Biochemist: A binder for this site has to cover exposed hydrophobic side chains while accommodating the acidic groups around them. The target is a response regulatory domain-containing protein from Methylophilus, and the binder is a helical minibinder.

Target: MNILIVEDDLDTREILSELLELQGHAIVTASEAHHALDILRQPSAIDLLITDVSLPGMSGIELAKISKTIQPAIGIMVCSGYGEQHCEALPFSVEWSQKPLEMDAFMAAIERFSGTRQ

Starting binder: MSRKEKMKKLFARVGRLLNFAEQLKRFMLRTKDKELKKRYFQHNLRVIKRAFEVLKEMAKIGDKKDKKEIKKAYDKALRIYDRAVRDFLKSIQ

A model of the two together, with the target as the first chain:
Amino acid sequence: MNILIVEDDLDTREILSELLELQGHAIVTASEAHHALDILRQPSAIDLLITDVSLPGMSGIELAKISKTIQPAIGIMVCSGYGEQHCEALPFSVEWSQKPLEMDAFMAAIERFSGTRQ
Amino acid sequence: MSRKEKMKKLFARVGRLLNFAEQLKRFMLRTKDKELKKRYFQHNLRVIKRAFEVLKEMAKIGDKKDKKEIKKAYDKALRIYDRAVRDFLKSIQ
């Protein structure tokens, strides 16, 4: 899959990027939402957006909403730091992942996009 | 930011790095492909090395109380490193 990771923490961004590349995915990263939107406006299709809820300037939920308008087929995964989440009914499916990341659960959620997001 | 707040953030950073390293070791151990297993191992070692680099910088700026906690984190990082190497070598026999 072509995956866009939006994460402001350098360590997490680099570690997850390499992990997913080793799994055979093509990874593009952004440290904040506006860079992510610039990427999404390019012609290359992104299969999955992985974003933190808490980003500088714009929430990951807001980013996901805009991403769906730019590339309607994009899958959405949102990583939540504490008990943030929820709550808001969204007009599209979202896969939630809790921080601190449990890599097994994180990878399992990503494989659901690879196998079933047809 | 105060030195105390900076040290707290640096300890948290080391904790996250070591947690990632232990998780990467699990991926390494269950991977059957020898080349991919080696790449997970190399990734794991890079993460642990970064933790050591952060700890070295913390030692330059920490006070006497910090140095005791830094030593504890260093010893943990060393145990994680030693176990990762041992487990990798065993897994390729």

Structural biologist: All structures and effects on binding here are computed predictions, not measurements. Binder helices 1 and 2 cover the target's I15, L19, L22, M103 and M107, bordered by its D9, D11, E14, E18, E102 and D104. Each step makes substitutions in the best binder so far, which we call the reference.

Biochemist: The first step is R39K+V47N, in helix 2. R39 rests against target L22, and V47 against target I15. Would it be worth keeping?

Structural biologist: No, predicted binding declines sharply. Both contacts persist, but binder H43 loses target I15 and binder L24 loses target M103. A polar amide may suit I15 poorly, though the lysine could also contribute.

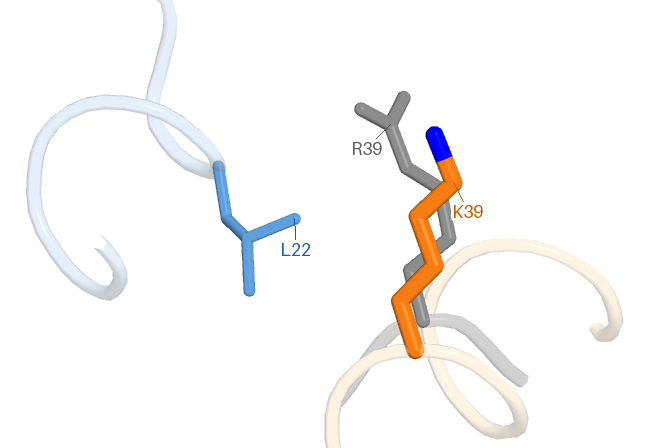
Binder R39K beside target L22, with the old side chain gray, the new one orange and target residues blue. Only one of the repeated predictions is pictured each time, with dashes for its possible hydrogen bonds; some don't hold up in repeat predictions, and the text doesn't count them.

Biochemist: Take F27Y+V47T. F27, in helix 1, touches target L19, M103 and M107, while V47 meets target I15. Is this variant worse than the reference?

Structural biologist: Yes, it is predicted to be worse. Y27 hydrogen-bonds to target D104 and the M103 backbone but loses M107, and T47 only grazes I15. The new bonds apparently fail to repay the lost hydrophobic contact.

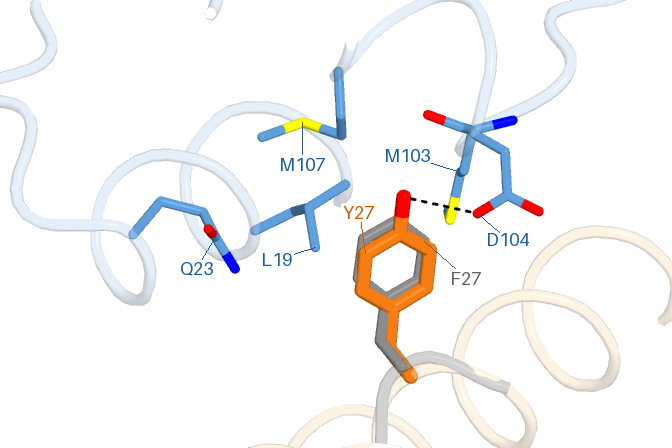
Binder F27Y with target L19, Q23, M103, D104 and M107.

Biochemist: In R16K+Y40T, R16 starts out paired with target D9, while Y40 lies against target L22 and hydrogen-bonds to target Q23. How does the variant compare?

Structural biologist: It is modelled to bind much as the reference does, so we leave it aside. K16 keeps the salt bridge, while T40 hardly reaches L22. The tyrosine's contacts seem dispensable here.

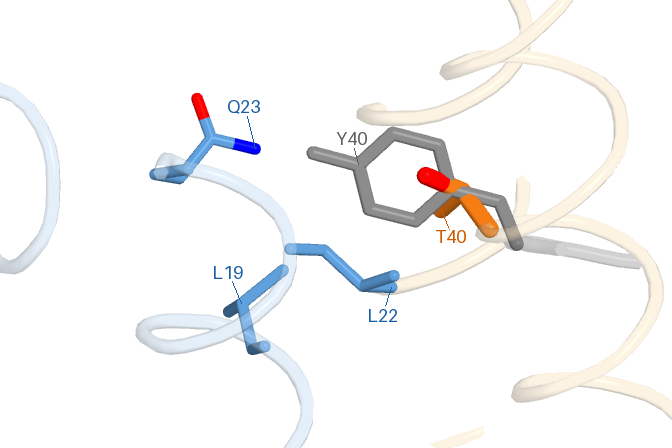
Binder Y40T with target L19, L22 and Q23.

Biochemist: F27V+R50A changes the ring against target L19, M103 and M107, and the helix 2 arginine bridging target D11 and E14. Gain or loss?

Structural biologist: A large predicted loss. V27 reaches only M107, A50 makes no lasting contact, and binder R26 loses its salt bridges. Reduced hydrophobic coverage and lost charge pairing could both be responsible.

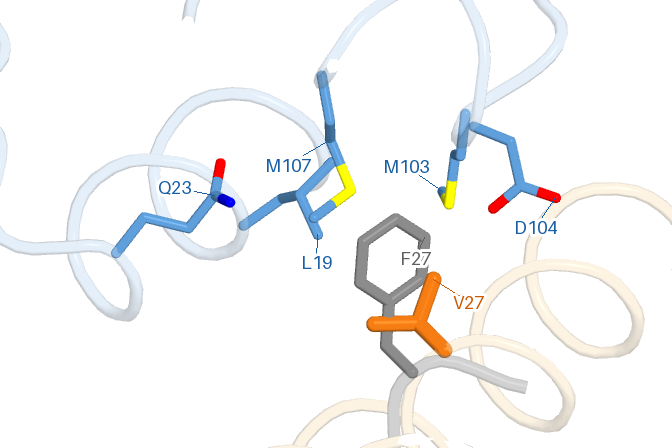
Binder F27V with target L19, Q23, M103, D104 and M107.

Biochemist: Now F20W+Y40W. F20, in helix 1, sits against target T12, I15 and M103, and Y40 meets target L22 and Q23. Is affinity expected to increase?

Structural biologist: No, a decrease is expected. W20 adds target D11 and W40 adds target L19, but hydrogen bonds to target Q23 and the L101 backbone disappear, as does the salt bridge to D9. The larger rings may displace their neighbours.

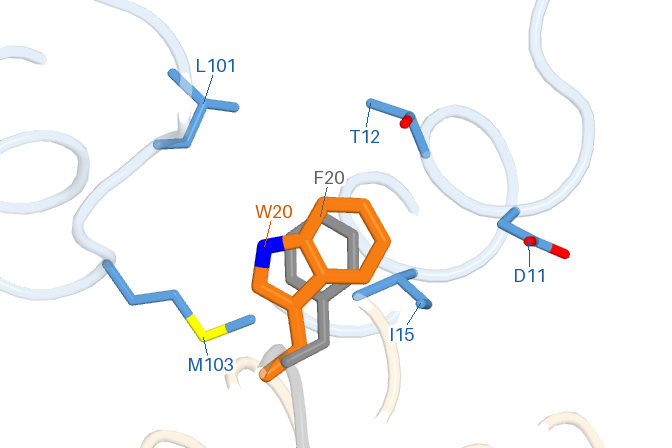
Binder F20W with target D11, T12, I15, L101 and M103.

Biochemist: L24 touches target M103, and V47 target I15. Would L24M+V47I be worth adopting?

Structural biologist: Not especially, since predicted binding barely changes. M24 keeps M103 and adds target L19, while I47 stays on I15. Both positions seem to tolerate a similar hydrophobic side chain.

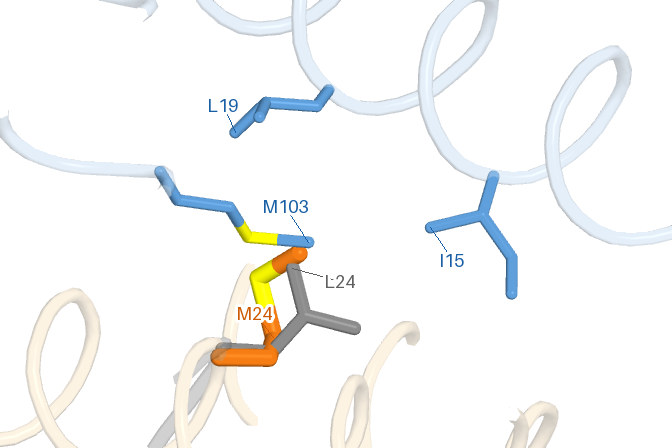
Binder L24M with target I15, L19 and M103.

Biochemist: With Y40L+R50E, we replace the tyrosine at target L22 and Q23 and the arginine paired with target D11 and E14. Is that worse?

Structural biologist: Yes, far worse in the prediction, with no reliable bound arrangement to inspect. A glutamate facing those carboxylates would be repelled, making R50E the likelier cause, although it is not isolated.

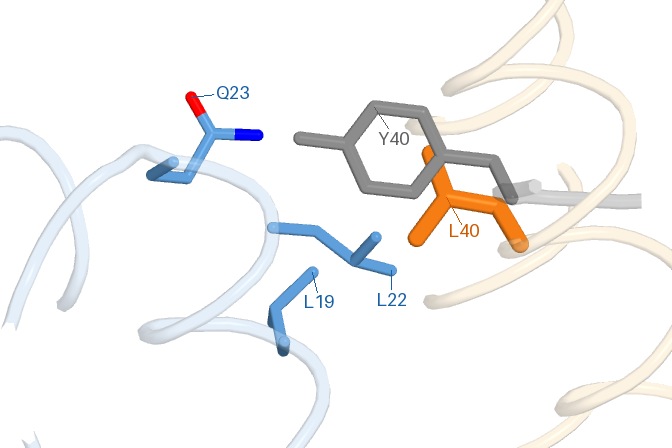
Binder Y40L with target L19, L22 and Q23.

Biochemist: Consider F20L+R30E. F20 covers target T12, I15 and M103, and R30, further along helix 1, pairs with target D104. How does this one bind?

Structural biologist: Much more weakly, by prediction, and its placement is uncertain. Leucine may underfill the ring's space, and glutamate may repel D104.

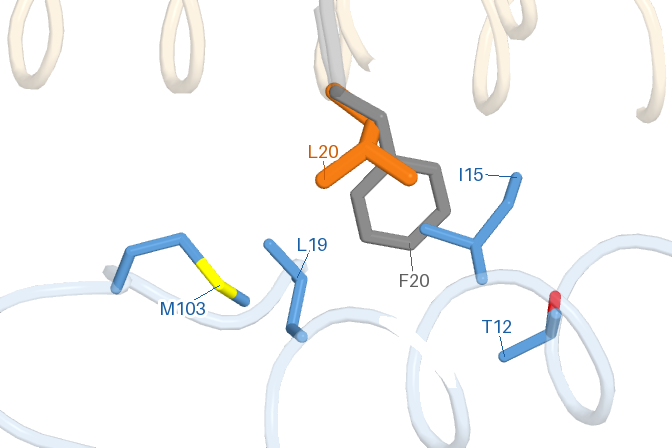
Binder F20L with target T12, I15, L19 and M103.

Biochemist: F20Y+R39W alters that same ring at target T12, I15 and M103, plus the arginine against target L22. Is it a gain or a loss?

Structural biologist: The prediction points to a loss. Y20 hydrogen-bonds to T12 and adds target L101, while W39 spreads across target E18, L19 and L22. However, binder F27 loses target M107 and binder Y40 loses its hydrogen bond, so the additions may disturb the existing fit.

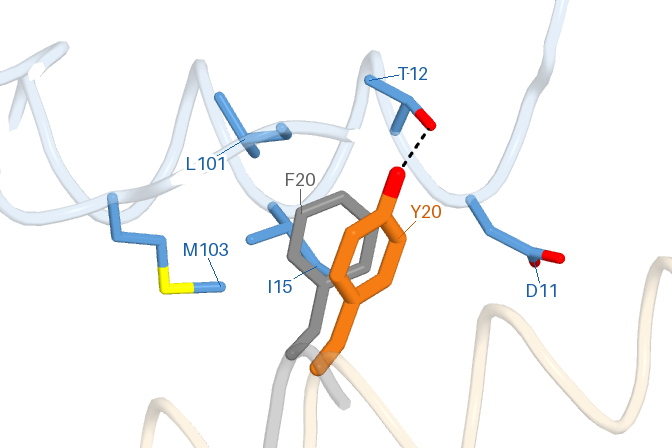
Binder F20Y with target D11, T12, I15, L101 and M103.

Biochemist: R13, in helix 1, forms a salt bridge with target D11, and R46, in helix 2, with target E18. Should R13Q+R46E raise affinity?

Structural biologist: No, a large drop is expected. Q13 still hydrogen-bonds to D11, but E46 has no stable partner. Neutralising one charge and reversing another probably spoils the match to this acidic surface.

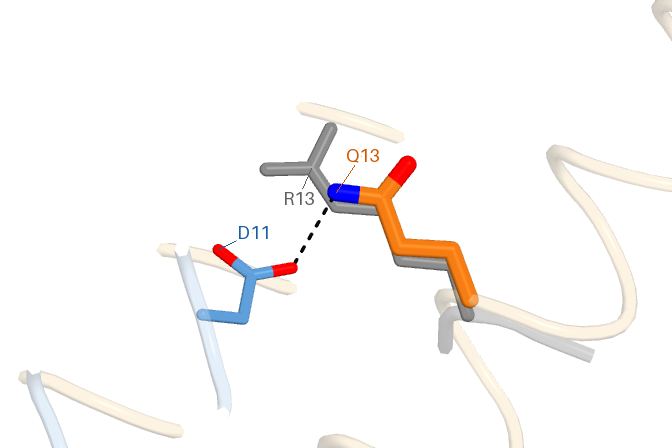
Binder R13Q with target D11.

Biochemist: What about R13I+L24I, where R13 pairs with target D11 and L24 touches target M103? Is it worth keeping?

Structural biologist: No, computed binding falls steeply, and the complex is too uncertain to yield contacts. Isoleucine cannot replace the salt bridge, but this step cannot separate the substitutions.

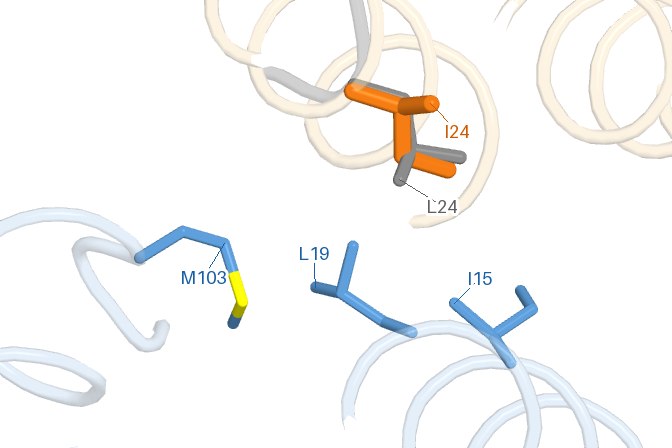
Binder L24I with target I15, L19 and M103.

Biochemist: L17M+F20L changes neighbours on helix 1. L17 leans on target D11, and F20 on target T12, I15 and M103. Is the variant worse?

Structural biologist: Yes, it is predicted to be much worse, again without a dependable placement. Both F20L variants fare badly, which suggests the ring matters, though each carries another substitution.

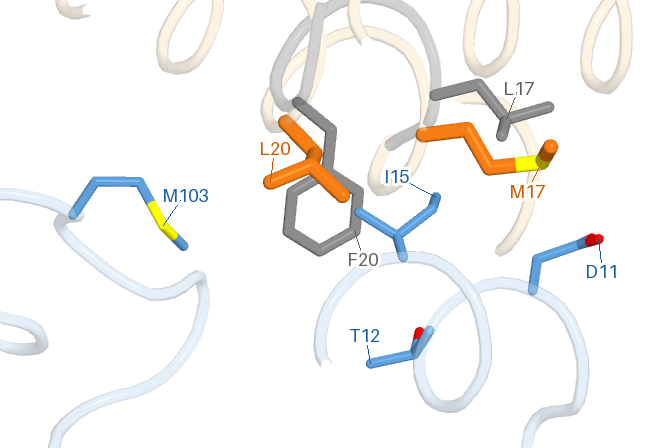
Binder F20L and L17M with target D11, T12, I15 and M103.

Biochemist: In R13Q+L17N, both original residues meet target D11, R13 by charge pairing and L17 by close contact. How does binding compare?

Structural biologist: It is modelled as far weaker, with no trustworthy complex. Every variant lacking R13 has now done badly, consistent with D11 favoring a positive partner. Asparagine may also destabilise the helix.

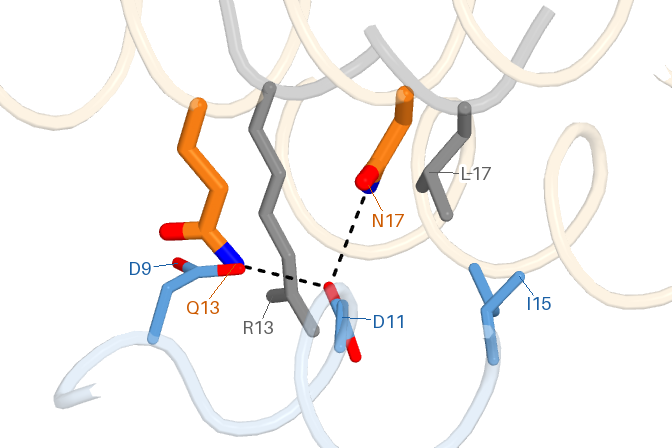
Binder L17N and R13Q with target D9, D11 and I15.

Biochemist: Then L17I+L24I, with L17 against target D11 and L24 against target M103. Gain, loss or neither?

Structural biologist: A predicted gain, and this becomes the reference. I17 keeps D11, while I24 only brushes target I15 and L19. Binder H43 gains contact with target L22 and hydrogen bonds to target E18 and the I15 backbone. The branched side chains may reseat the helices, but their own contacts do not explain the gain. Since L24I is acceptable here, R13I looks the likelier problem in their earlier pairing.

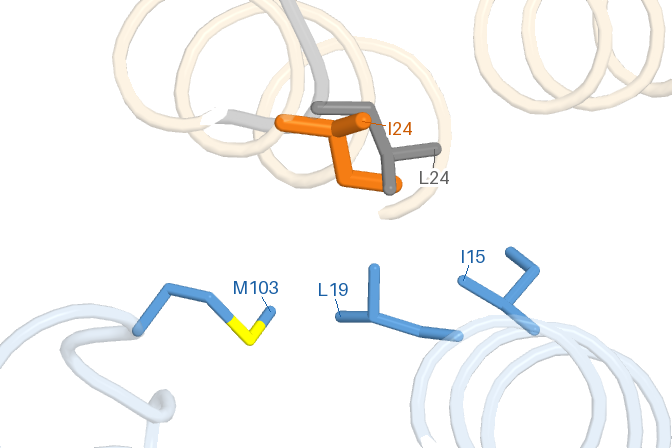
Binder L24I with target I15, L19 and M103.

Biochemist: On that reference comes F20Y+R50L. F20 meets target T12, I15 and M103, while R50 pairs with target D11 and E14 and also touches I15. Is higher affinity expected?

Structural biologist: No, it is expected to fall considerably. Y20 keeps the ring's contacts and hydrogen-bonds to T12, but L50 merely touches D11. Lost charge pairing would fit all the replacements of R50, although F20Y may share the cost.

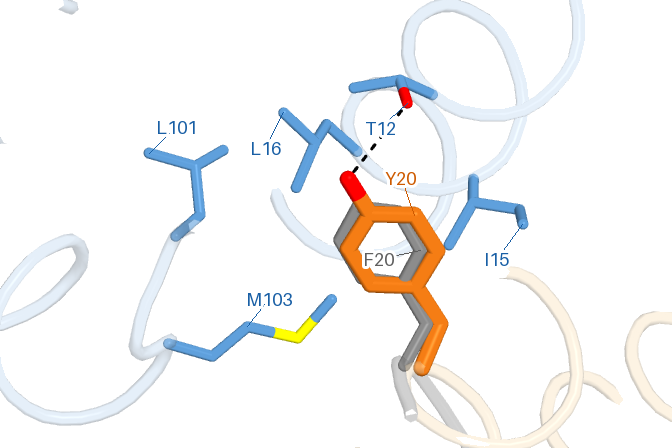
Binder F20Y with target T12, I15, L16, L101 and M103.

Biochemist: Y40I+H43F lies in helix 2. Y40 contacts target L19, L22 and Q23, while H43 spans target I15, E18, L19 and L22, with hydrogen bonds. Would you keep it?

Structural biologist: Not particularly, as predicted binding is about level. F43 covers the same residues without hydrogen bonds, and I40 scarcely meets L22 and Q23. Either both substitutions are tolerated or their effects cancel.

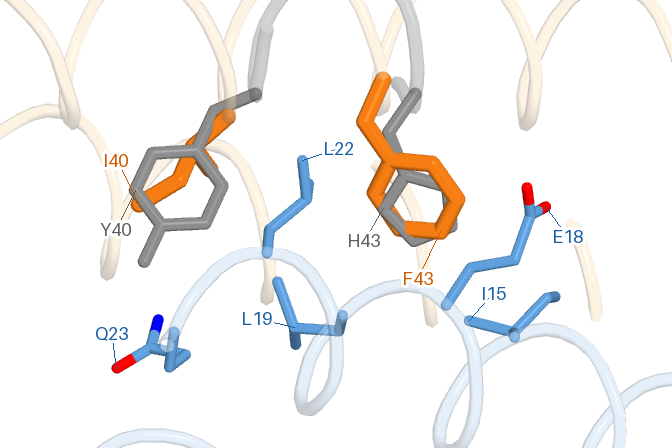
Binder H43F and Y40I with target I15, E18, L19, L22 and Q23.

Biochemist: In this reference, F27 touches only target M107, and H43 still spans target I15, E18, L19 and L22. Is F27I+H43F worse?

Structural biologist: No, it is predicted to be better, and becomes the new reference. I27 contacts both M103 and M107 of the target, binder I24 regains M103, and F43 covers the histidine's patch. A closer hydrophobic fit is plausible, but neither substitution can take the credit alone.

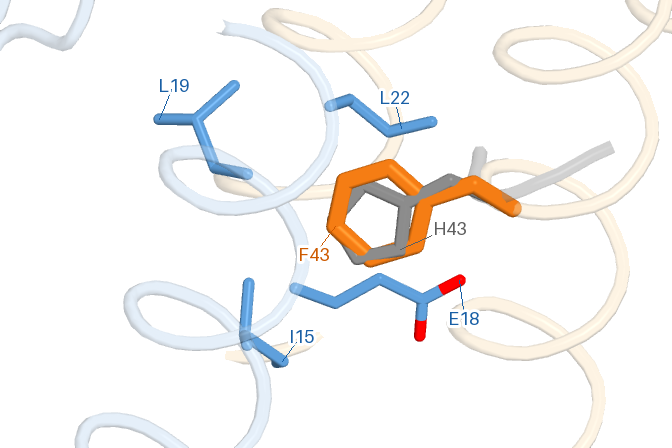
Binder H43F with target I15, E18, L19 and L22.

Biochemist: N44A+K90R changes helices 2 and 3, where neither residue consistently touches the target. How does it bind?

Structural biologist: About as the reference does, according to the prediction, so the reference stands. Neither new side chain engages the target, which probably explains the indifference.

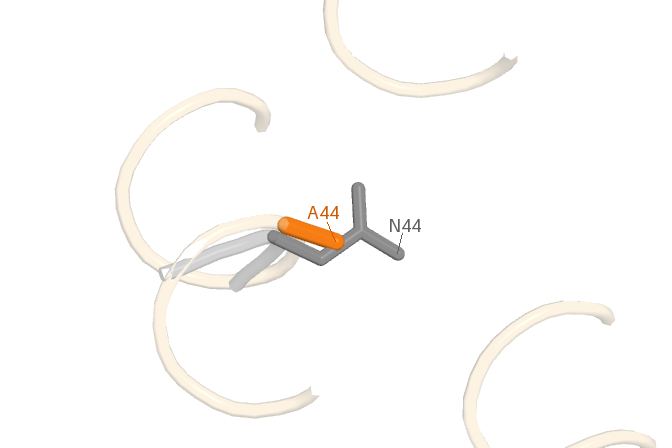
Binder N44A, with no target residue close enough to be drawn.

Biochemist: I24 now touches target M103, and F43 covers target I15, E18, L19 and L22. Is I24V+F43Q a gain or a loss?

Structural biologist: A computed loss. V24 keeps M103. Q43 hydrogen-bonds to the I15 backbone and touches E18 and L22, but no longer lies against I15 and L19. Losing the ring's coverage may be the cost, though the smaller valine could contribute.

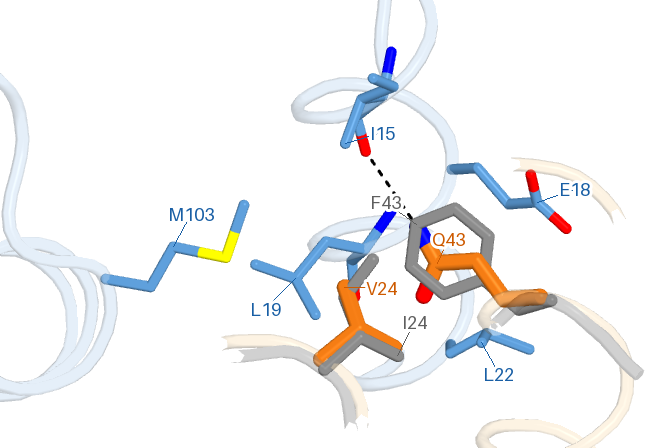
Binder F43Q and I24V with target I15, E18, L19, L22 and M103.

Biochemist: Which design is best overall?

Structural biologist: The one carrying L17I+L24I+F27I+H43F. Its interface is confidently modelled, and it is predicted to bind better than the start.

Final binder: MSRKEKMKKLFARVGRILNFAEQIKRIMLRTKDKELKKRYFQFNLRVIKRAFEVLKEMAKIGDKKDKKEIKKAYDKALRIYDRAVRDFLKSIQ

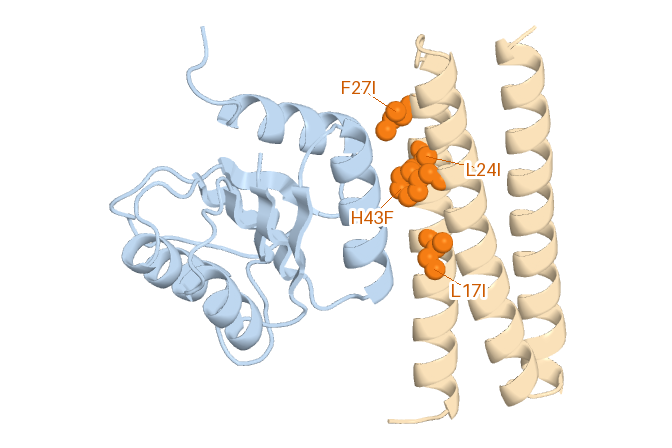
The final complex, with the target pale blue, the binder pale orange and side chains differing from the start as orange spheres.

Biochemist: So what does this target want from a binder?

Structural biologist: The predictions favor a hydrophobic centre with positive edges, though paired substitutions leave individual contributions uncertain. In the centre, they favor binder F20 against target T12, I15 and M103, isoleucines at 24 and 27 over the target's methionines, a ring at 43 across target I15 to L22, and valine or isoleucine at 47. Binder Q23 hydrogen-bonds to the target's L101 and M103 backbone.

At the edges, they favor binder I17 beside target D11, R13 and R50 facing that same acid, R46 facing target E18, R30 facing target D104, and arginine or lysine at 16 for target D9. Position 40 tolerates smaller residues. The predictions argue against removing or reversing those positive charges, putting polar groups at 47, or replacing F20 with leucine or a larger ring. Extra hydrogen bonds or bulk do not by themselves improve predicted binding.